Interviewer: The target is a DUF1828 domain-containing protein: MKKDEIELLGQAIGNYVAKSTKTIWVDKKTMQIATMMIDAYGDTVYVWVEEDGDHCRVSDGGRILFKLDPNEEDHELNETAEEIAVGSGYEFDEDHFEIYVDVDQQNLAQAVMKLAQLQVAISYLG

The starting binder is a nanobody: DVQLQASGGGSVQAGGSLRLSCVASQNIAEFARLGWYRQVPGSQRERVALIQKRFIFYAGSVEGRFTISRDNAKNSIYLQMNNLKPEDSAVYYCRAASGSSYWGQGTQVTVSS

Predicted structure:
């Protein structure tokens, strides 16, 4: 395969991701992102981005553990999810069962996509 | 010691609406999570709707039909239930949580076909 043909495929993949990503403001500072990723339940993976000055918080809102542990009683599951999140460079909020990270603008897209991947991975713990 | 008083249940025909209310004895703004749950005898209690921070989540079976809301001035949590179905029949419990969980006493919803 020629170098030009490979590069065109890479661009096509990137364009598909861009076209498949939907963004909407849910309030003055918070954007909801519908990613192209699908979790173990067959559901669209969402990520939220909240602006806070020169930083952004990238968060799952606690949605993945809301789905996996609806009774909030599976402490082993929650510990495993926390270990996976922390091992991937994310923070875990025990009060909201929320996976998040604070990043600057230049790292925002990477943090969104990595958190989407993390939600997919965690969804298979169920 | 937080007290939650649930009300607004009753009997209704399928397709009808009900609005549940839950009044707290303390300021509800202090709780990390506010929610409604339901239980049919012999089954596990299931989460119906949750408010945490600015996020609102619904069980798939009620999404689009139920709306959870809060009124901090009245220390109240609400569940507006529209287009009710017989499978929505259950005892509905409100919950407020911030480490410890506090539960309302429940209010019966009965939906006839």
């Amino acid at each position: 395969m020629k170098k030009d043909e490979i590069e065109l495929l890479g661009q096509a993949i990137g364009n598909y991701v861009a076209k498949s990503t939907k963004t909407i403001w849910v309030d003055k500072k918070t954007m909801q992102i519908a990613t192209m990723m699908i979790d173990a339940y067959g559901d669209t993976v969402y990520v939220w981005v909240e602006e806070d000055g020169d930083h952004c918080r990238v968060s799952d809102g606690g949605r993945i553990l809301f789905k996996l542990d609806p009774n909030e009683e599976d402490h082993e599951l929650n510990e495993t999810a926390e270990e996976i999140a922390v091992g991937s460079g994310y923070e875990f909020d025990e009060d909201h069962f929320e996976i998040y990270v604070d990043v600057d603008q230049q790292n925002l897209a990477q943090a969104v996509m990595k958190l989407a991947q993390l939600q997919v991975a965690i969804s298979y713990l169920g | 010691d937080v007290q939650l008083q649930a009300s607004g249940g009753g009997s209704v025909q399928a397709g009808g609406s009900l609005r549940l209310s839950c009044v707290a004895s303390q300021n509800i703004a202090e709780f990390a999570r506010l929610g409604w749950y339901r239980q049919v005898p012999g089954s596990q209690r299931e989460r119906v709707a949750l408010i945490q921070k600015r996020f609102i989540f619904y069980a798939g079976s009620v999404e689009g039909r139920f709306t959870i809301s809060r009124d901090n001035a009245k220390n109240s949590i609400y569940l507006q239930m529209n287009n009710l179905k017989p499978e929505d029949s259950a005892v509905y419990y409100c919950r407020a949580a911030s480490g410890s969980s506090y539960w309302g006493q429940g209010t019966q919803v009965t939906v006839s076909s």

How does it sit on the target?

Designer: It has no reliable predicted pose. All structures and outcomes here are computed, not measured. Numbering runs sequentially along each chain, not by an antibody scheme.

Interviewer: Does the binder change R54N, in CDR2, damage binding?

Designer: It does; predicted binding suffers. A long, positive side chain becomes a short, neutral amide, but neither version has a dependable pose, so contacts can't explain why. Arg54 stays.

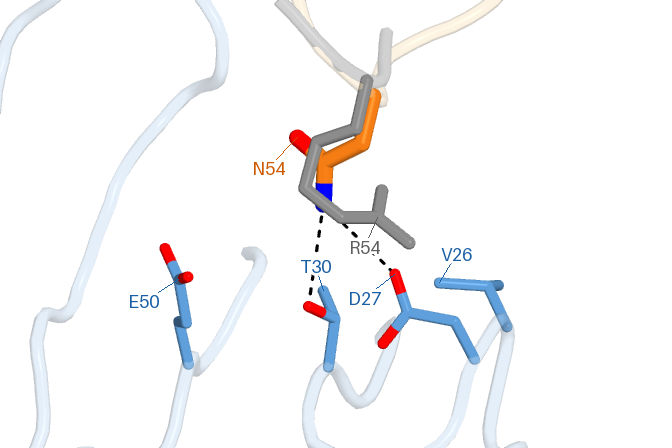
R54N near target Asp27, Thr30 and Glu50, with the old side chain gray, the new one orange and target residues blue. Each close-up shows one of several predicted models, with close polar atoms joined by dashes; the description keeps to bonds found in a majority of the models.

Interviewer: Should I56A, also in CDR2, be considered a gain-of-binding mutant?

Designer: Yes, the predicted gain is large, and it becomes the working design. The binder now settles into a pose, though Ala56 makes no lasting target contact. Perhaps the smaller side chain lets the loop arrange its neighbours better.

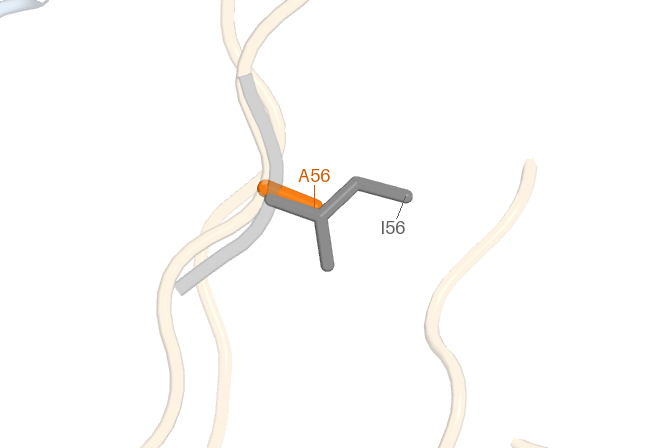
I56A, with no target residue close enough to draw.

Interviewer: Does the binder do better with K53P and R54K?

Designer: No, it is predicted to bind far worse, with no clear pose. In the working design, Lys53 forms salt bridges with target Asp93 and Glu98, while Arg54 pairs with target Asp27 and Glu50 and hydrogen-bonds to Thr30. Proline removes a charge and constrains the backbone, and lysine shortens the reach. Either could contribute.

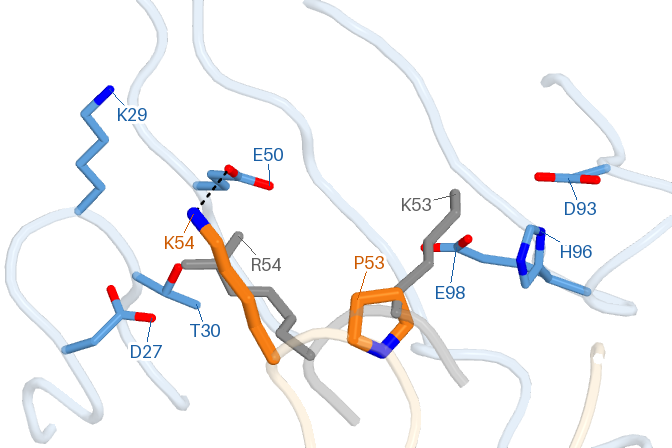
K53P and R54K near target Asp27, Glu50, Asp93 and Glu98.

Interviewer: Is Q52K, in the same loop, deleterious?

Designer: Yes, severely so in the prediction, and the pose becomes uncertain. Binder Gln52 rests against target His96 and hydrogen-bonds to the backbone of Gly61 and His96. An amide both donates and accepts hydrogen bonds, and lysine, which only donates, probably can't reproduce that fit.

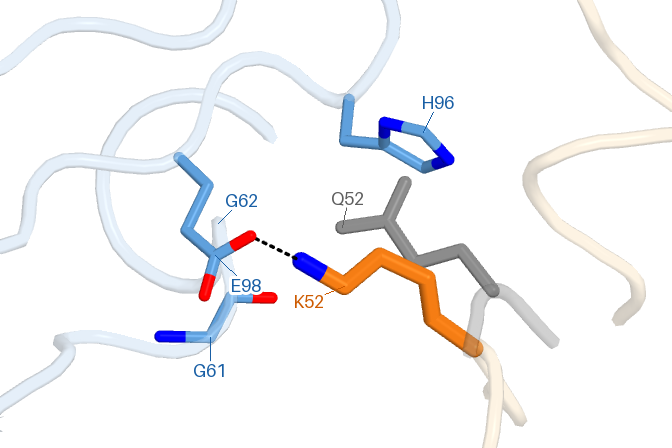
Q52K near target Gly61, Gly62, His96 and Glu98.

Interviewer: Assess whether K53Q damages binding.

Designer: It does; modelled binding suffers greatly, leaving no settled pose. Binder Lys53 lies against target His96 and close to the positive Arg57. Glutamine would relieve that repulsion, but the salt bridges to the nearby acids apparently matter more.

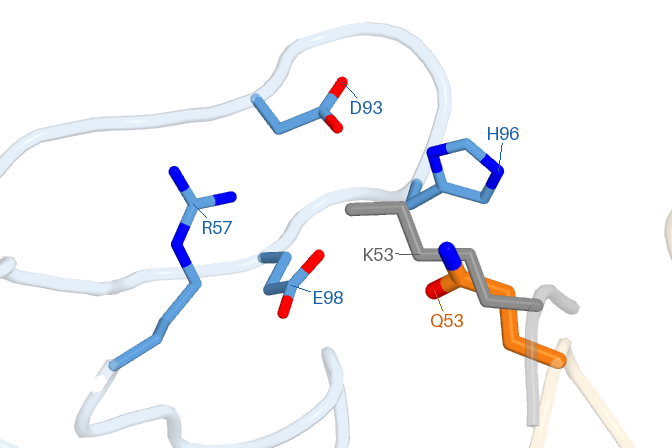
K53Q near target Arg57, Asp93, His96 and Glu98.

Interviewer: Should K53R, R54Y and R95K together count as a gain?

Designer: No, they bring a large predicted loss and an unreliable pose. Binder Arg95, in CDR3, forms a salt bridge with target Glu72. The changes at 53 and 95 keep the charge but alter its geometry, while Tyr54 drops it. Their effects can't be separated.

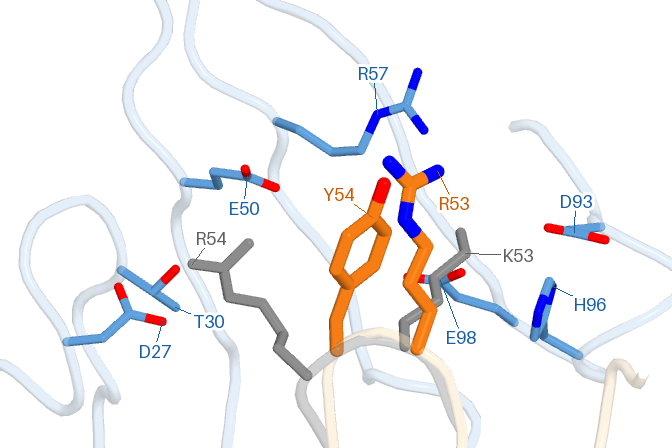
R54Y and K53R, overlaid on the earlier pose, near target Asp27, Glu50, Asp93 and Glu98.

Interviewer: Is binding better with R54L and R95N?

Designer: No, it is expected to be far worse, without a definite pose. Both binder arginines pair with target acids, and neither replacement is charged, so lost salt bridges are a plausible cause.

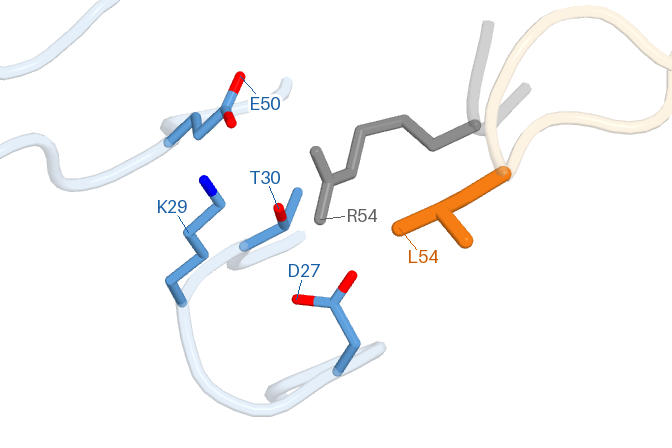
R54L near target Asp27, Lys29, Thr30 and Glu50.

Interviewer: Is Q52E with R54Y deleterious?

Designer: Yes, the computed loss is large, and no firm pose remains. Glutamate keeps the shape of binder Gln52 but can't donate hydrogen bonds to the target backbone. The bulky Tyr54 may also be responsible.

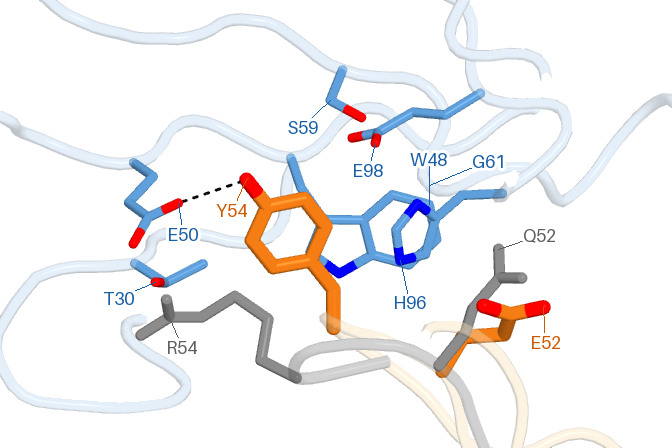
Q52E and R54Y near target Thr30, Glu50, Gly61, His96 and Glu98.

Interviewer: Do A29T, R54V and F57D damage binding?

Designer: They do; predicted binding falls sharply and the pose is unresolved. Binder Ala29, in CDR1, has no regular contact, but Phe57, in CDR2, nestles against target Trp48, Gly61, Gly62, Arg63 and Phe66. Aspartate probably suits that partly aromatic surface poorly, though this mutant doesn't isolate it.

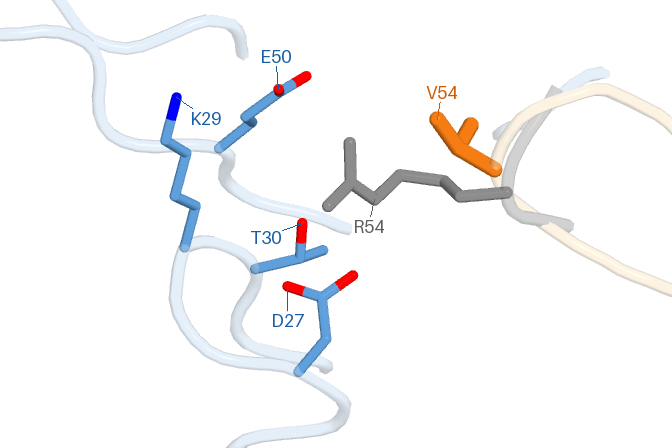
R54V, overlaid on the earlier pose, near target Asp27, Thr30 and Glu50.

Interviewer: Should A29L with R54E be considered a gain?

Designer: No, it loses heavily in the prediction and can't be placed reliably. Binder Glu54 would face target Asp27 and Glu50, so repulsion is plausible, although Leu29 could also contribute.

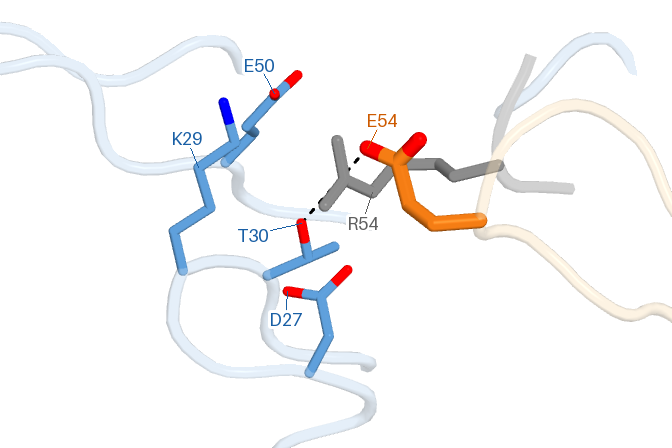
R54E near target Asp27, Lys29, Thr30 and Glu50.

Interviewer: Does the binder do better with R54N, G99K and S101A?

Designer: Yes, predicted binding is better, and all three join I56A in the working design. Binder Asn54 hydrogen-bonds to target Asp27 and Thr30, giving up arginine's salt bridges, and binder Lys53 loses its bridge to target Asp93. CDR3 positions 99 and 101 have no persistent contact before or after, so contacts don't explain the gain. R54N alone hurts the starting design, which suggests that context matters.

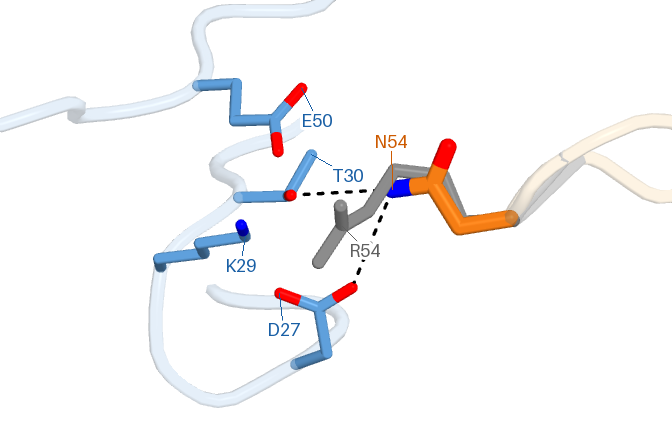
R54N near target Asp27, Lys29, Thr30 and Glu50.

Interviewer: Is the combination of R33Y, F55R and F57R deleterious?

Designer: Yes, modelled binding is far worse, with no trustworthy pose. Binder Arg33, in CDR1, pairs with target Glu72, lies against Phe97 and hydrogen-bonds to the Asp95 backbone. Binder Phe55 joins Phe57 against target Trp48 and Gly61. Removing a paired charge while adding charges to an aromatic cluster probably disrupts both areas.

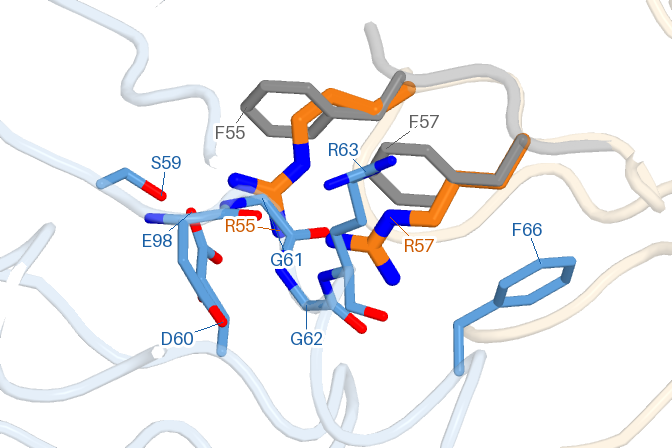
F55R and F57R, overlaid on the earlier pose, near target Gly61, Arg63 and Phe66.

Interviewer: Assess whether R33W, N54R and F57V damage binding.

Designer: They do; predicted binding suffers badly and the pose is lost. Binder Trp33 can't form a salt bridge with target Glu72, and Val57 offers less surface than phenylalanine. Either may matter, and restoring Arg54 doesn't rescue the mutant.

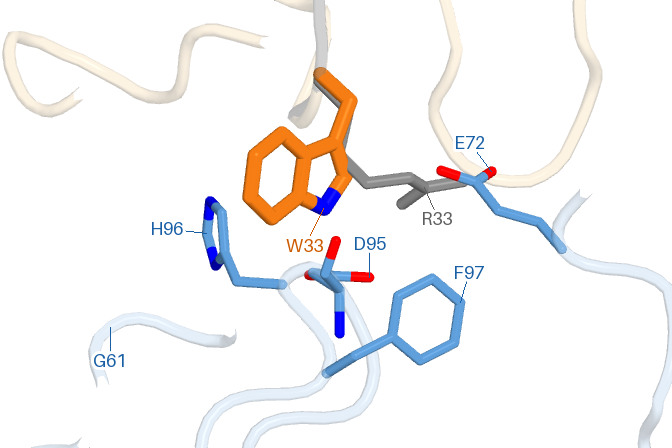
R33W, overlaid on the earlier pose, near target Glu72, Asp95, His96 and Phe97.

Interviewer: Should A59E, in CDR2, count as a gain?

Designer: No, it causes a large computed loss and an uncertain pose. Binder Ala59 only grazes target Phe66, which hardly explains so much damage. A larger, charged group may be poorly tolerated beside that ring.

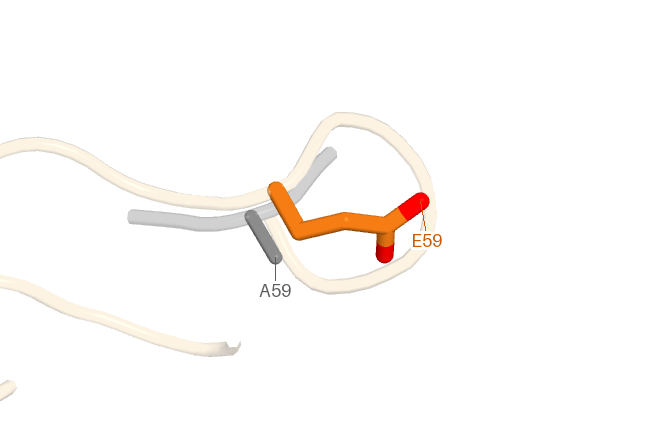
A59E, with no target residue near enough to show.

Interviewer: Is binding better with Y58F and S100E?

Designer: Yes, it is predicted to be better, and the working design takes both. Binder position 58, in CDR2, brushes target Phe66 with or without its hydroxyl, and neither serine nor glutamate at 100, in CDR3, holds a contact. The contacts don't reveal which change helps or why.

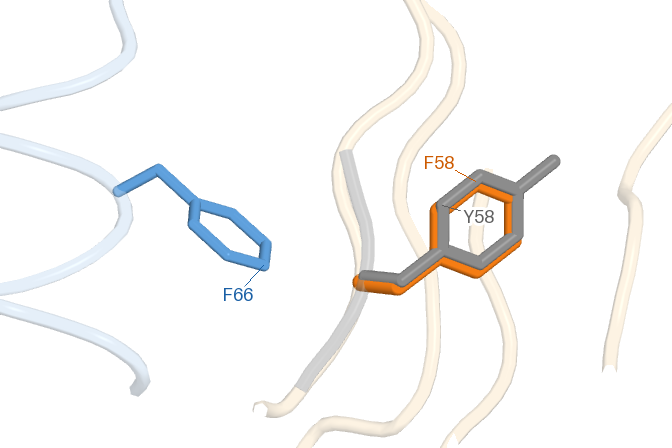
Y58F beside target Phe66.

Interviewer: Is F55I deleterious?

Designer: Yes, strongly so in the prediction. Binder Ile55 still meets target Trp48 but loses phenylalanine's contact with Gly61. Being hydrophobic seems insufficient here: a flat ring can probably lie across the exposed glycine backbone where a shorter, branched side chain can't.

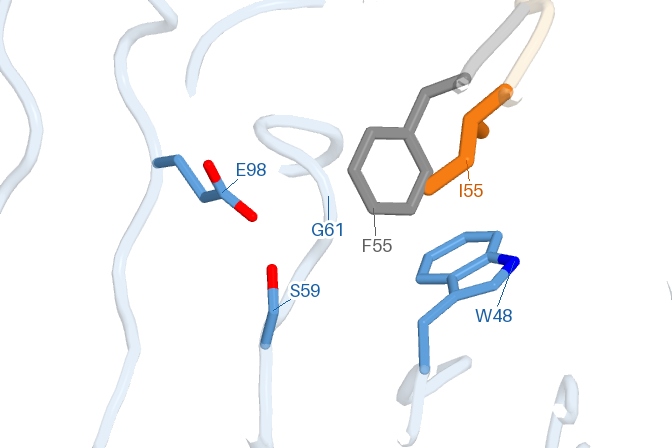
F55I near target Trp48, Ser59, Gly61 and Glu98.

Interviewer: Do R33K and F55N damage binding?

Designer: They do; expected binding drops steeply, with no convincing pose. Binder Lys33 keeps the charge but lacks arginine's broad hydrogen-bonding group, and Asn55 removes the ring beside target Trp48 and Gly61. Given F55I, losing the ring could be enough, so the effect of R33K remains unclear.

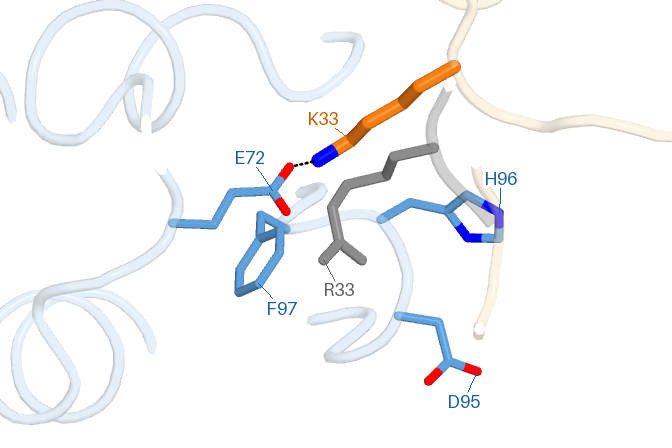
R33K near target Glu72, Asp95, His96 and Phe97.

Interviewer: Which design is best overall?

Designer: The one carrying R54N, I56A, Y58F, G99K, S100E and S101A: DVQLQASGGGSVQAGGSLRLSCVASQNIAEFARLGWYRQVPGSQRERVALIQKNFAFFAGSVEGRFTISRDNAKNSIYLQMNNLKPEDSAVYYCRAASKEAYWGQGTQVTVSS

It is predicted to bind far better than the start, with a confidently modelled interface.

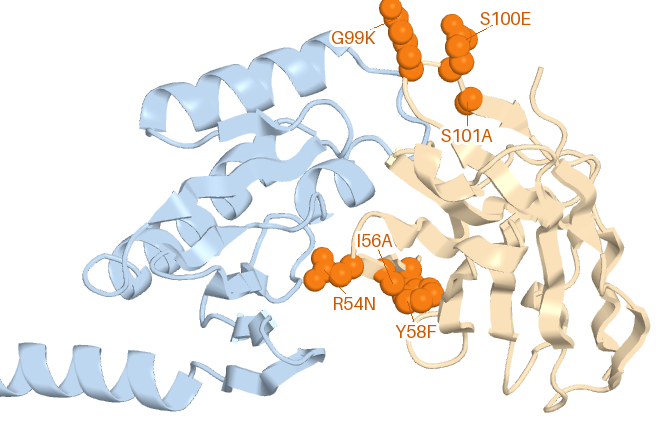
The final complex, with the target pale blue, the binder pale orange and side chains that differ from the start as orange spheres.

Interviewer: What does this target want from a binder?

Designer: The predictions favor aromatic packing surrounded by well-placed polar groups. Binder Phe55 and Phe57 cover target Trp48 and Gly61, while binder Phe57 and Leu50 meet the target's helical Phe66. Binder Gln52 supplies a neutral amide for the target backbone, and Asn54 hydrogen-bonds to target Thr30.

Positive side chains meet the target's acids: Lys53 pairs with target Glu98, and Arg33, Arg47 and Arg95 converge on target Glu72. From the binder's framework, Tyr37 and Arg47 also hydrogen-bond to the backbone of target Pro70.

Within the binder, the predictions favor a small alanine over isoleucine at 56, even without direct contact. They disfavor charge at 52, neutralizing Lys53, glutamate at 59 and losing the ring at 55. Replacing Arg33, Phe57 or Arg95 also looks risky, though that evidence comes only from combined changes.